Student: The target is a regulatory domain protein from Caldicellulosiruptor, possibly just one domain of it: MKKIELLKQDMDKVIKEIFMIAIDILGGPKKLVEYKRLTWLASLMEAIFVIYLHNEENKSADEIAEFLGISSQTAKTILQSKPEYAQMKLENSESSEKTHIAGGIAKIAYKKWKEENEKGSMAV

The starting binder is this nanobody, numbered sequentially rather than by an antibody scheme: QVQLQESGGGLVQAGGSLRLSCAASGSTFSILQMGWYRQAPGKEREFVAGIILTTYTHYADSVKGRFTISRDNDTVYLQMNSLKPEDTAVYYCAANRGLRRFTSGGWDYWGQGTQVTVSS

Co-folded model of the target and the binder:
Amino acid sequence: MKKIELLKQDMDKVIKEIFMIAIDILGGPKKLVEYKRLTWLASLMEAIFVIYLHNEENKSADEIAEFLGISSQTAKTILQSKPEYAQMKLENSESSEKTHIAGGIAKIAYKKWKEENEKGSMAV
Amino acid sequence: QVQLQESGGGLVQAGGSLRLSCAASGSTFSILQMGWYRQAPGKEREFVAGIILTTYTHYADSVKGRFTISRDNDTVYLQMNSLKPEDTAVYYCAANRGLRRFTSGGWDYWGQGTQVTVSS
Repeated sequence: MKKIELLKQDMDKVIKEIFMIAIDILGGPKKLVEYKRLTWLASLMEAIFVIYLHNEENKSADEIAEFLGISSQTAKTILQSKPEYAQMKLENSESSEKTHIAGGIAKIAYKKWKEENEKGSMAV
Repeated sequence: QVQLQESGGGLVQAGGSLRLSCAASGSTFSILQMGWYRQAPGKEREFVAGIILTTYTHYADSVKGRFTISRDNDTVYLQMNSLKPEDTAVYYCAANRGLRRFTSGGWDYWGQGTQVTVSS
């Protein structure tokens, strides 16, 4: 009955939760300042949205692009990103690949969130 | 505070197999990465295999296709097949709370190591 309303009410909350997991994965606020990773935060939020909509709501790259007001190529780049690549490039300061790197980090954060929610889904 | 304990090392003939285990204990929540390193006598410690969460695996070129890393909660495993004498080393387990390049070596926690000896 209220399943659709609960999911809709929870979207912003869920995106924030995944974002905070990503911040912890990056080493927390102090590490972000020390490594000058703050330039990635907007891209990270965008990537988390793309990953969530694809995996939880089964949206295509084109549907995600329309929903978020971003290019289809940006959505495709995020969906094709590799966590291994993001890990390899994480300590570099180059900005030319930030969408790919953000996508990889977002995938790790989403996976961790999914695992934590599956453990907590039996709570009542 | 995390303690890492390796097990499963030993002597094996070339072409054989071994399975290493590493159990983490203590404050183990939020361990993001676990991995295996090795150090042969007179050589520098080198990366062997690593895993992020339970899913994203990485291998050194020298072990690809022969070794498989896996993880179940706070225990990481290394299945070593088709062993060669050059695989002889002390194998160390490592763990990290944040995302870190496997080659950086600056991980939070290290085990004491387990000896693997491959005879010809």

Tutor: All the structures and binding outcomes we discuss are computed, not measured.

Student: In the binder's CDR3, L99 packs against target I25, Q87, L90 and I108, and forms a backbone hydrogen bond with I25. What does L99I do to predicted affinity?

Tutor: It lowers it sharply, leaving no reliable pose. Isoleucine is just as hydrophobic but branches closer to the backbone, so this site probably depends on leucine's shape.

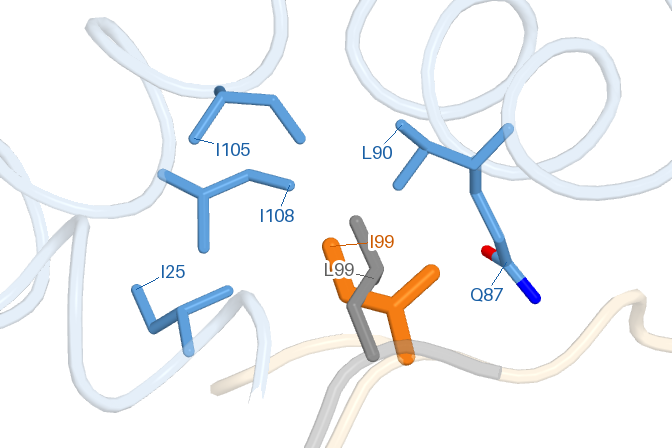
L99I beside target I25, Q87, L90 and I108, with the old side chain gray, the new one orange and target residues blue. Dashes in these pictures mark polar contacts in a single prediction; only those that persist from model to model count as bonds in the text.

Student: Binder F102, also in CDR3, rests against target Q87. Does F102T compromise binding relative to the starting design?

Tutor: Yes, predicted binding weakens, and the binder's placement becomes uncertain. A small polar threonine probably cannot replace the broad face of the ring.

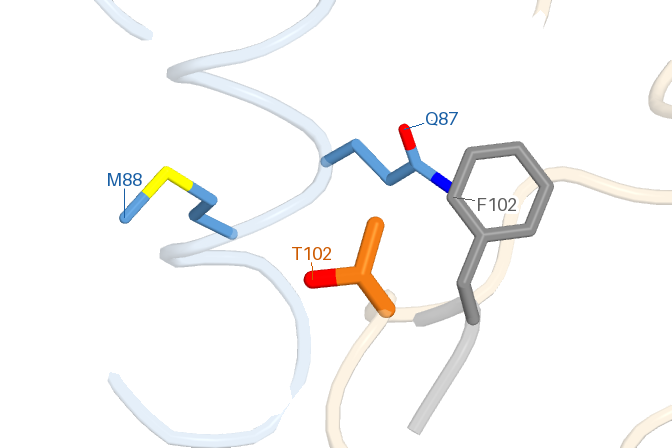
F102T with target Q87 and M88.

Student: In CDR2, binder Y56 lies on target P83 and I108. Would Y56D be worth keeping?

Tutor: No, predicted binding declines steeply, with no dependable pose. Putting a short, charged side chain against those nonpolar residues is likely costly.

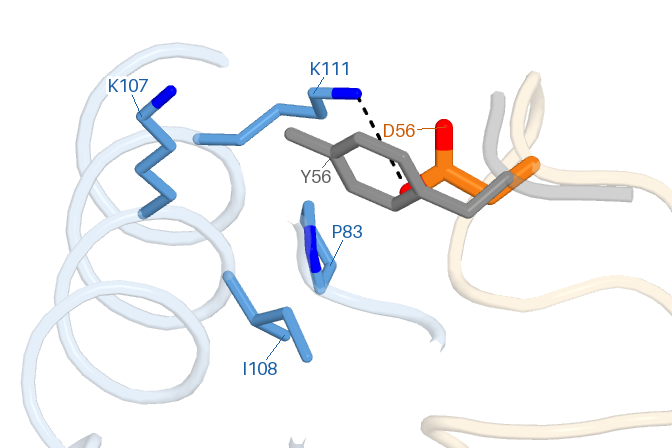
Y56D with target P83, K107, I108 and K111.

Student: Binder L32, in CDR1, touches target I25, while Y56 and L99 both meet target I108. Does combining L32Y, Y56Q and L99H make the association less stable?

Tutor: Yes, much less stable in the prediction, and no convincing complex emerges. All three substitutions add polarity at hydrophobic contacts, but this mutant cannot separate their effects.

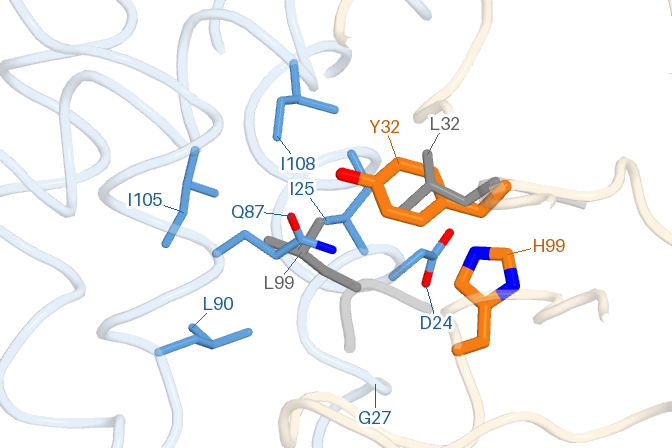
L99H and L32Y laid onto the earlier design's pose, near target I25, Q87, L90 and I108.

Student: Back to the binder tyrosine on target P83 and I108. What does Y56H do to affinity?

Tutor: Predicted affinity falls a long way, and the pose is unresolved. Histidine is aromatic but smaller and more polar, which suggests this patch needs a larger nonpolar surface.

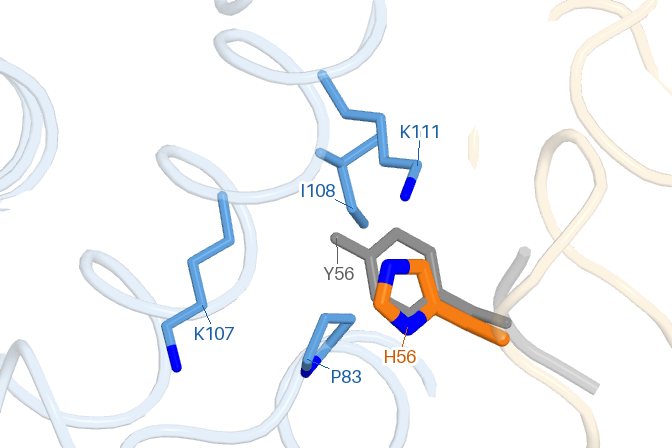
Y56H with target P83, K107, I108 and K111.

Student: Does L32E alone, replacing the binder leucine against target I25, compromise binding?

Tutor: Yes, severely, according to the prediction, which offers no trustworthy pose. Glutamate would probably shed water beside the isoleucine without enough compensation for its charge.

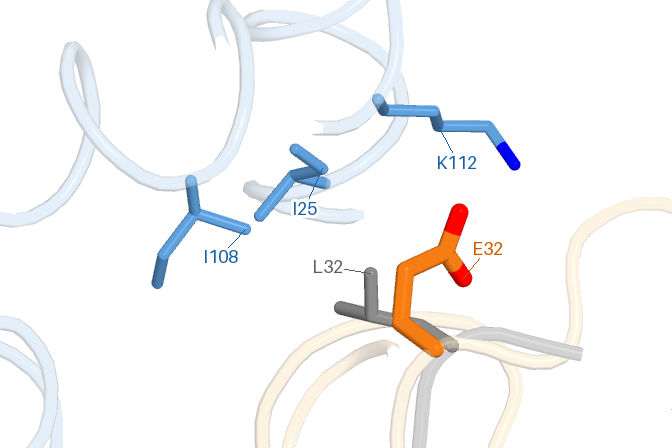
L32E with target I25, I108 and K112.

Student: Binder L53, in CDR2, packs against target I108, K111 and K112. Is L53H worth adopting?

Tutor: No, modelled binding is far poorer, and the binder has no clear placement. Lysines have long hydrocarbon stems, and leucine may suit those and I108 better than a rigid polar ring does.

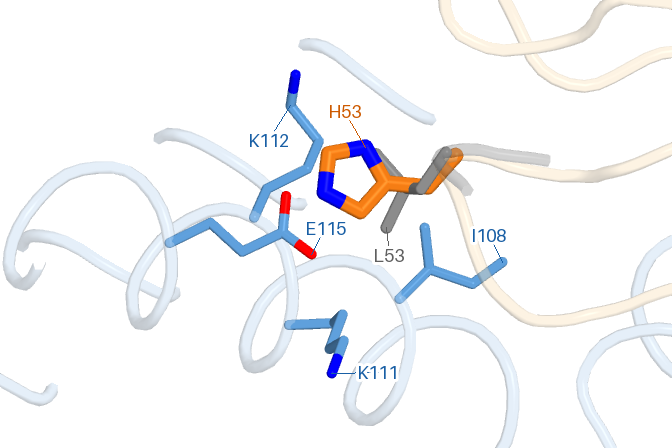
L53H with target I108, K111, K112 and E115.

Student: Binder G98, in CDR3, only grazes target I25. Does G98V make the association less stable?

Tutor: No, it is predicted to become more stable, so this mutant is now the current lead. V98 packs against G27 in a target loop. Because G27 has no side chain, valine can plausibly nestle against the backbone there, and it may also stiffen CDR3.

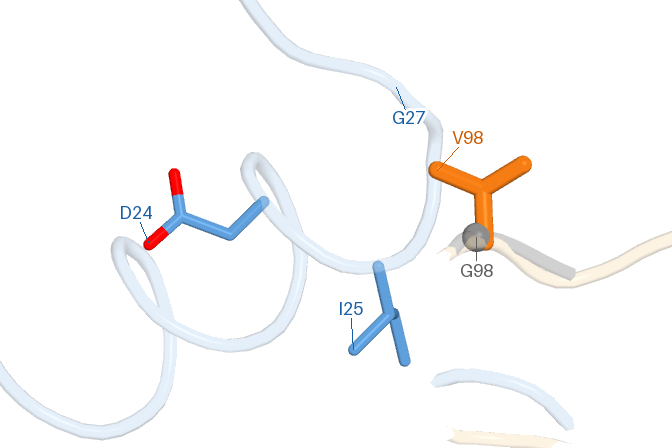
G98V with target D24, I25 and G27.

Student: In the current lead, binder Y56 still sits on target P83 and I108. What does Y56W do to affinity?

Tutor: It raises predicted affinity, and W56 joins V98 in the current lead. Tryptophan keeps both contacts and also reaches target E84 and K111. Its larger ring system probably covers more of these helices, which fits the losses with smaller, more polar aspartate and histidine.

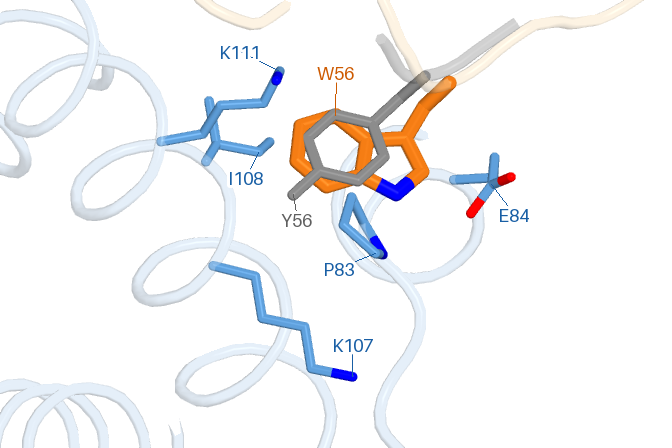
Y56W with target P83, E84, K107, I108 and K111.

Student: Binder L32 touches target I25, L99 contacts I25, Q87, L90 and I108, and F102 meets Q87. Do L32W, L99V and F102D together compromise binding relative to the current lead?

Tutor: Yes, the predicted loss is large, with no credible pose. Tryptophan might crowd its site, valine shortens a central contact, and aspartate replaces a ring with a charge. Any of these could contribute.

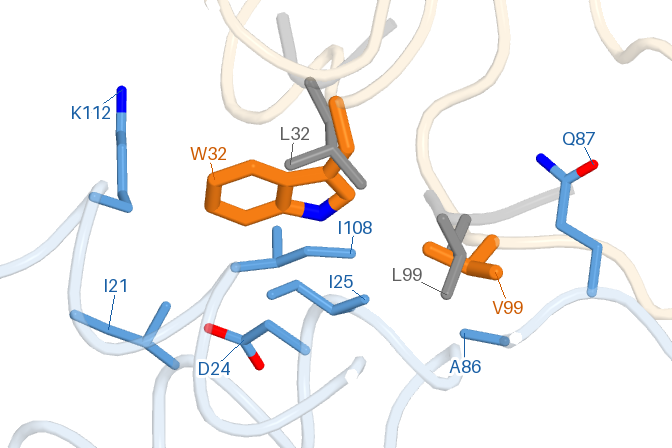
L99V and L32W with target residues including I25, Q87 and I108.

Student: Binder V98 sits against target G27. Would V98D be worth keeping?

Tutor: No, computed binding declines greatly, even though D98 still touches G27 and gains a salt bridge to target K31. The cost of stripping water from aspartate may outweigh that pairing. A new salt bridge does not guarantee a gain.

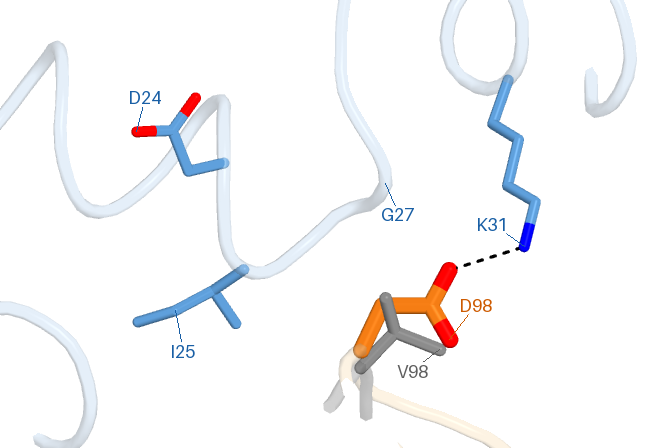
V98D with target D24, I25, G27 and K31.

Student: Binder Q33 hydrogen-bonds to target Q87, and T54 brushes K111 and E115. Binder R101 packs on target M88 and hydrogen-bonds to its backbone. Do Q33I, T54D and R101P together make the association less stable?

Tutor: No, predicted stability improves, and all three enter the current lead. I33 has no consistent target contact. D54 forms a salt bridge with K111, though it sits near the like-charged E115, and P101 packs against M88 and E91.

Elsewhere, binder I52 gains contact with target P83, L99 packs against I25, and the backbone hydrogen bond to Q87 passes from binder R100 to F102. The new charge pair or a loop stiffened by proline could help, but no substitution can be credited individually.

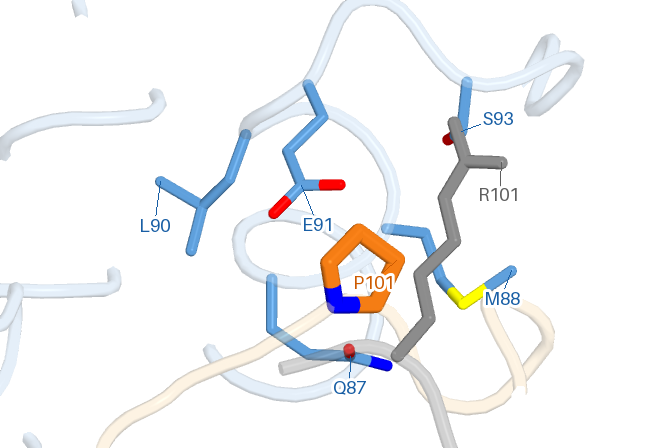
R101P with target Q87, M88, L90 and E91.

Student: Binder L32 still meets target I25. Binder R100 forms a salt bridge with target E91, and F102 has both packing and a backbone hydrogen bond with Q87. What do L32A, R100M and F102Y do to affinity?

Tutor: Together they lower predicted affinity greatly. A32 makes no steady contact, M100 trades the salt bridge for a backbone hydrogen bond to Q87, and Y102 only skims Q87 and M88. Binder I33 and L53 pick up target Q87 and I108 respectively, but I52 loses P83, and P101 and T103 lose M88. The scattered losses probably outweigh the gains, though the cause is not isolated.

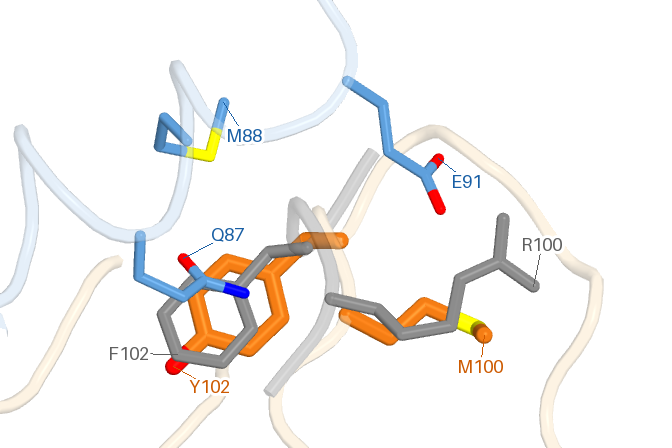
R100M and F102Y with target Q87, M88 and E91.

Student: Binder S30 grazes target K112, T55 packs against K111, and V98 against G27. Do S30T, T55N and V98T compromise binding?

Tutor: Yes, the prediction is much worse. T30 has no lasting contact, N55 keeps K111, and T98 touches both I25 and G27. Farther away, binder P101 and T103 lose target M88, hinting at a shift in CDR3. The local contacts do not explain such a large drop.

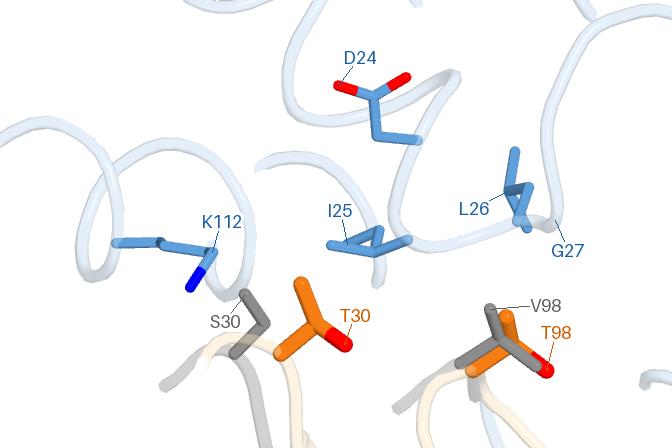
V98T and S30T with target I25, G27 and K112.

Student: Would F102Y alone be worth adopting, where the binder's phenylalanine packs against target Q87 and hydrogen-bonds to it through the backbone?

Tutor: No, predicted binding declines sharply. Y102 packs against Q87 and M88 but loses the hydrogen bond, and binder P101 and T103 come off M88. Binder R100 gains a backbone hydrogen bond to Q87, but gives up its salt bridge with target E91 and approaches the positively charged K31. Accommodating one extra hydroxyl seems to rearrange the loop. This substitution could also account for much of the loss in the mutant with L32A and R100M.

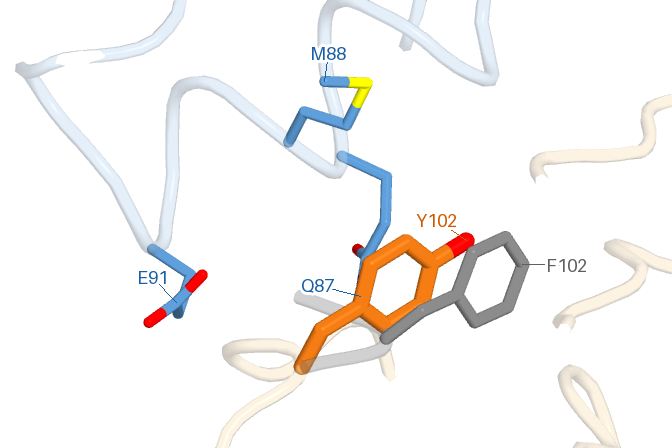
F102Y with target Q87, M88 and E91.

Student: Binder R100 pairs with target E91 in the current lead. Does R100K make the association less stable?

Tutor: No, predicted stability is about the same, and the current lead keeps arginine. K100 loses the salt bridge and only brushes target Q87 and L90, while binder H58 gains contact with target Y85. The bridge appears dispensable, or the new contact offsets it, so its loss probably does not explain F102Y by itself.

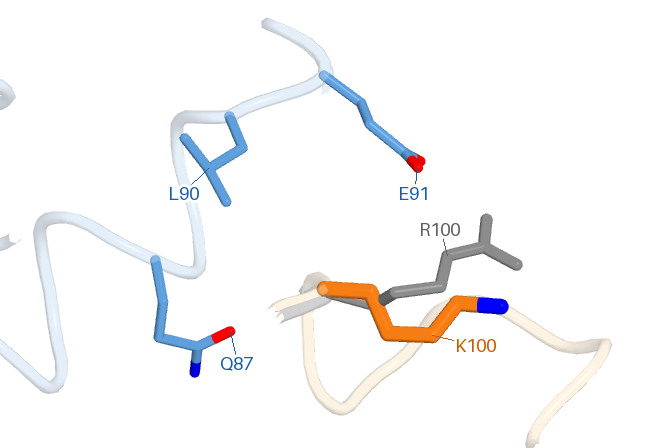
R100K with target Q87, L90 and E91.

Student: Binder L53 touches target K111, W56 spans P83, E84, K107, I108 and K111, and V98 meets G27. What do L53N, W56D and V98T do to affinity?

Tutor: They lower predicted affinity drastically, and no pose can be trusted. Three hydrophobic side chains become polar at once. Aspartate at position 56 was already damaging alone, which makes it a suspect, but the others may contribute.

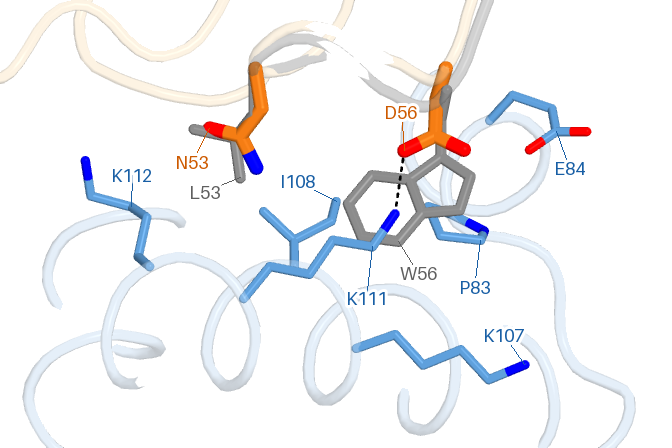
W56D and L53N with target P83, K107, I108 and K111.

Student: Which design comes out best overall?

Tutor: The one carrying Q33I, T54D, Y56W, G98V and R101P. It is predicted to bind far better than the starting design, although its modelled interface is only moderately certain.

Its sequence is: QVQLQESGGGLVQAGGSLRLSCAASGSTFSILIMGWYRQAPGKEREFVAGIILDTWTHYADSVKGRFTISRDNDTVYLQMNSLKPEDTAVYYCAANRVLRPFTSGGWDYWGQGTQVTVSS

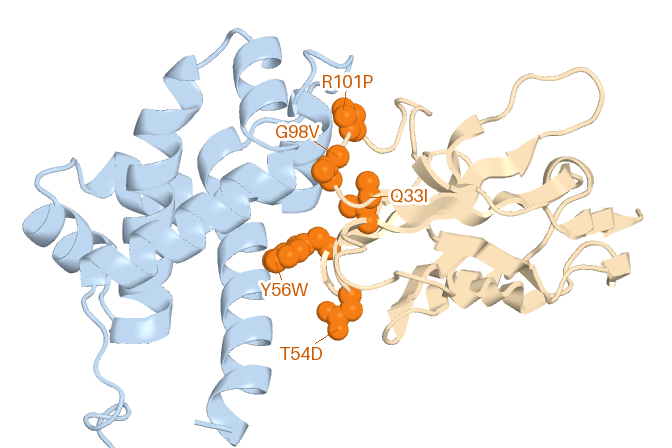
The final complex, with the target pale blue, the binder pale orange and side chains that differ from the start as orange spheres.

Student: So what does this target want from a binder?

Tutor: The predictions favor well-fitted hydrophobic side chains on a largely helical surface. In CDR3, keep L99 against target I25, Q87, L90 and I108, with its backbone hydrogen bond to I25. Keep phenylalanine at binder position 102 against target Q87, and a small hydrophobic valine at 98 against target G27.

In CDR2, they favor a large aromatic at 56, with tryptophan the best of those tried, spanning target P83, E84, K107, I108 and K111. Binder I52 shares part of that patch, though it was never varied. Leucine is preferred at binder positions 32 and 53, against target I25 and K111 respectively.

Binder I33, D54 and P101 are supported only as a set, with D54 pairing with target K111 and P101 resting on M88. Position 100 accepts either arginine or lysine.

The predictions argue against charged or small polar replacements at the hydrophobic contacts, even when a salt bridge is on offer. They also warn against assuming that a close relative will fit, since L99I and F102Y each bring a large predicted loss.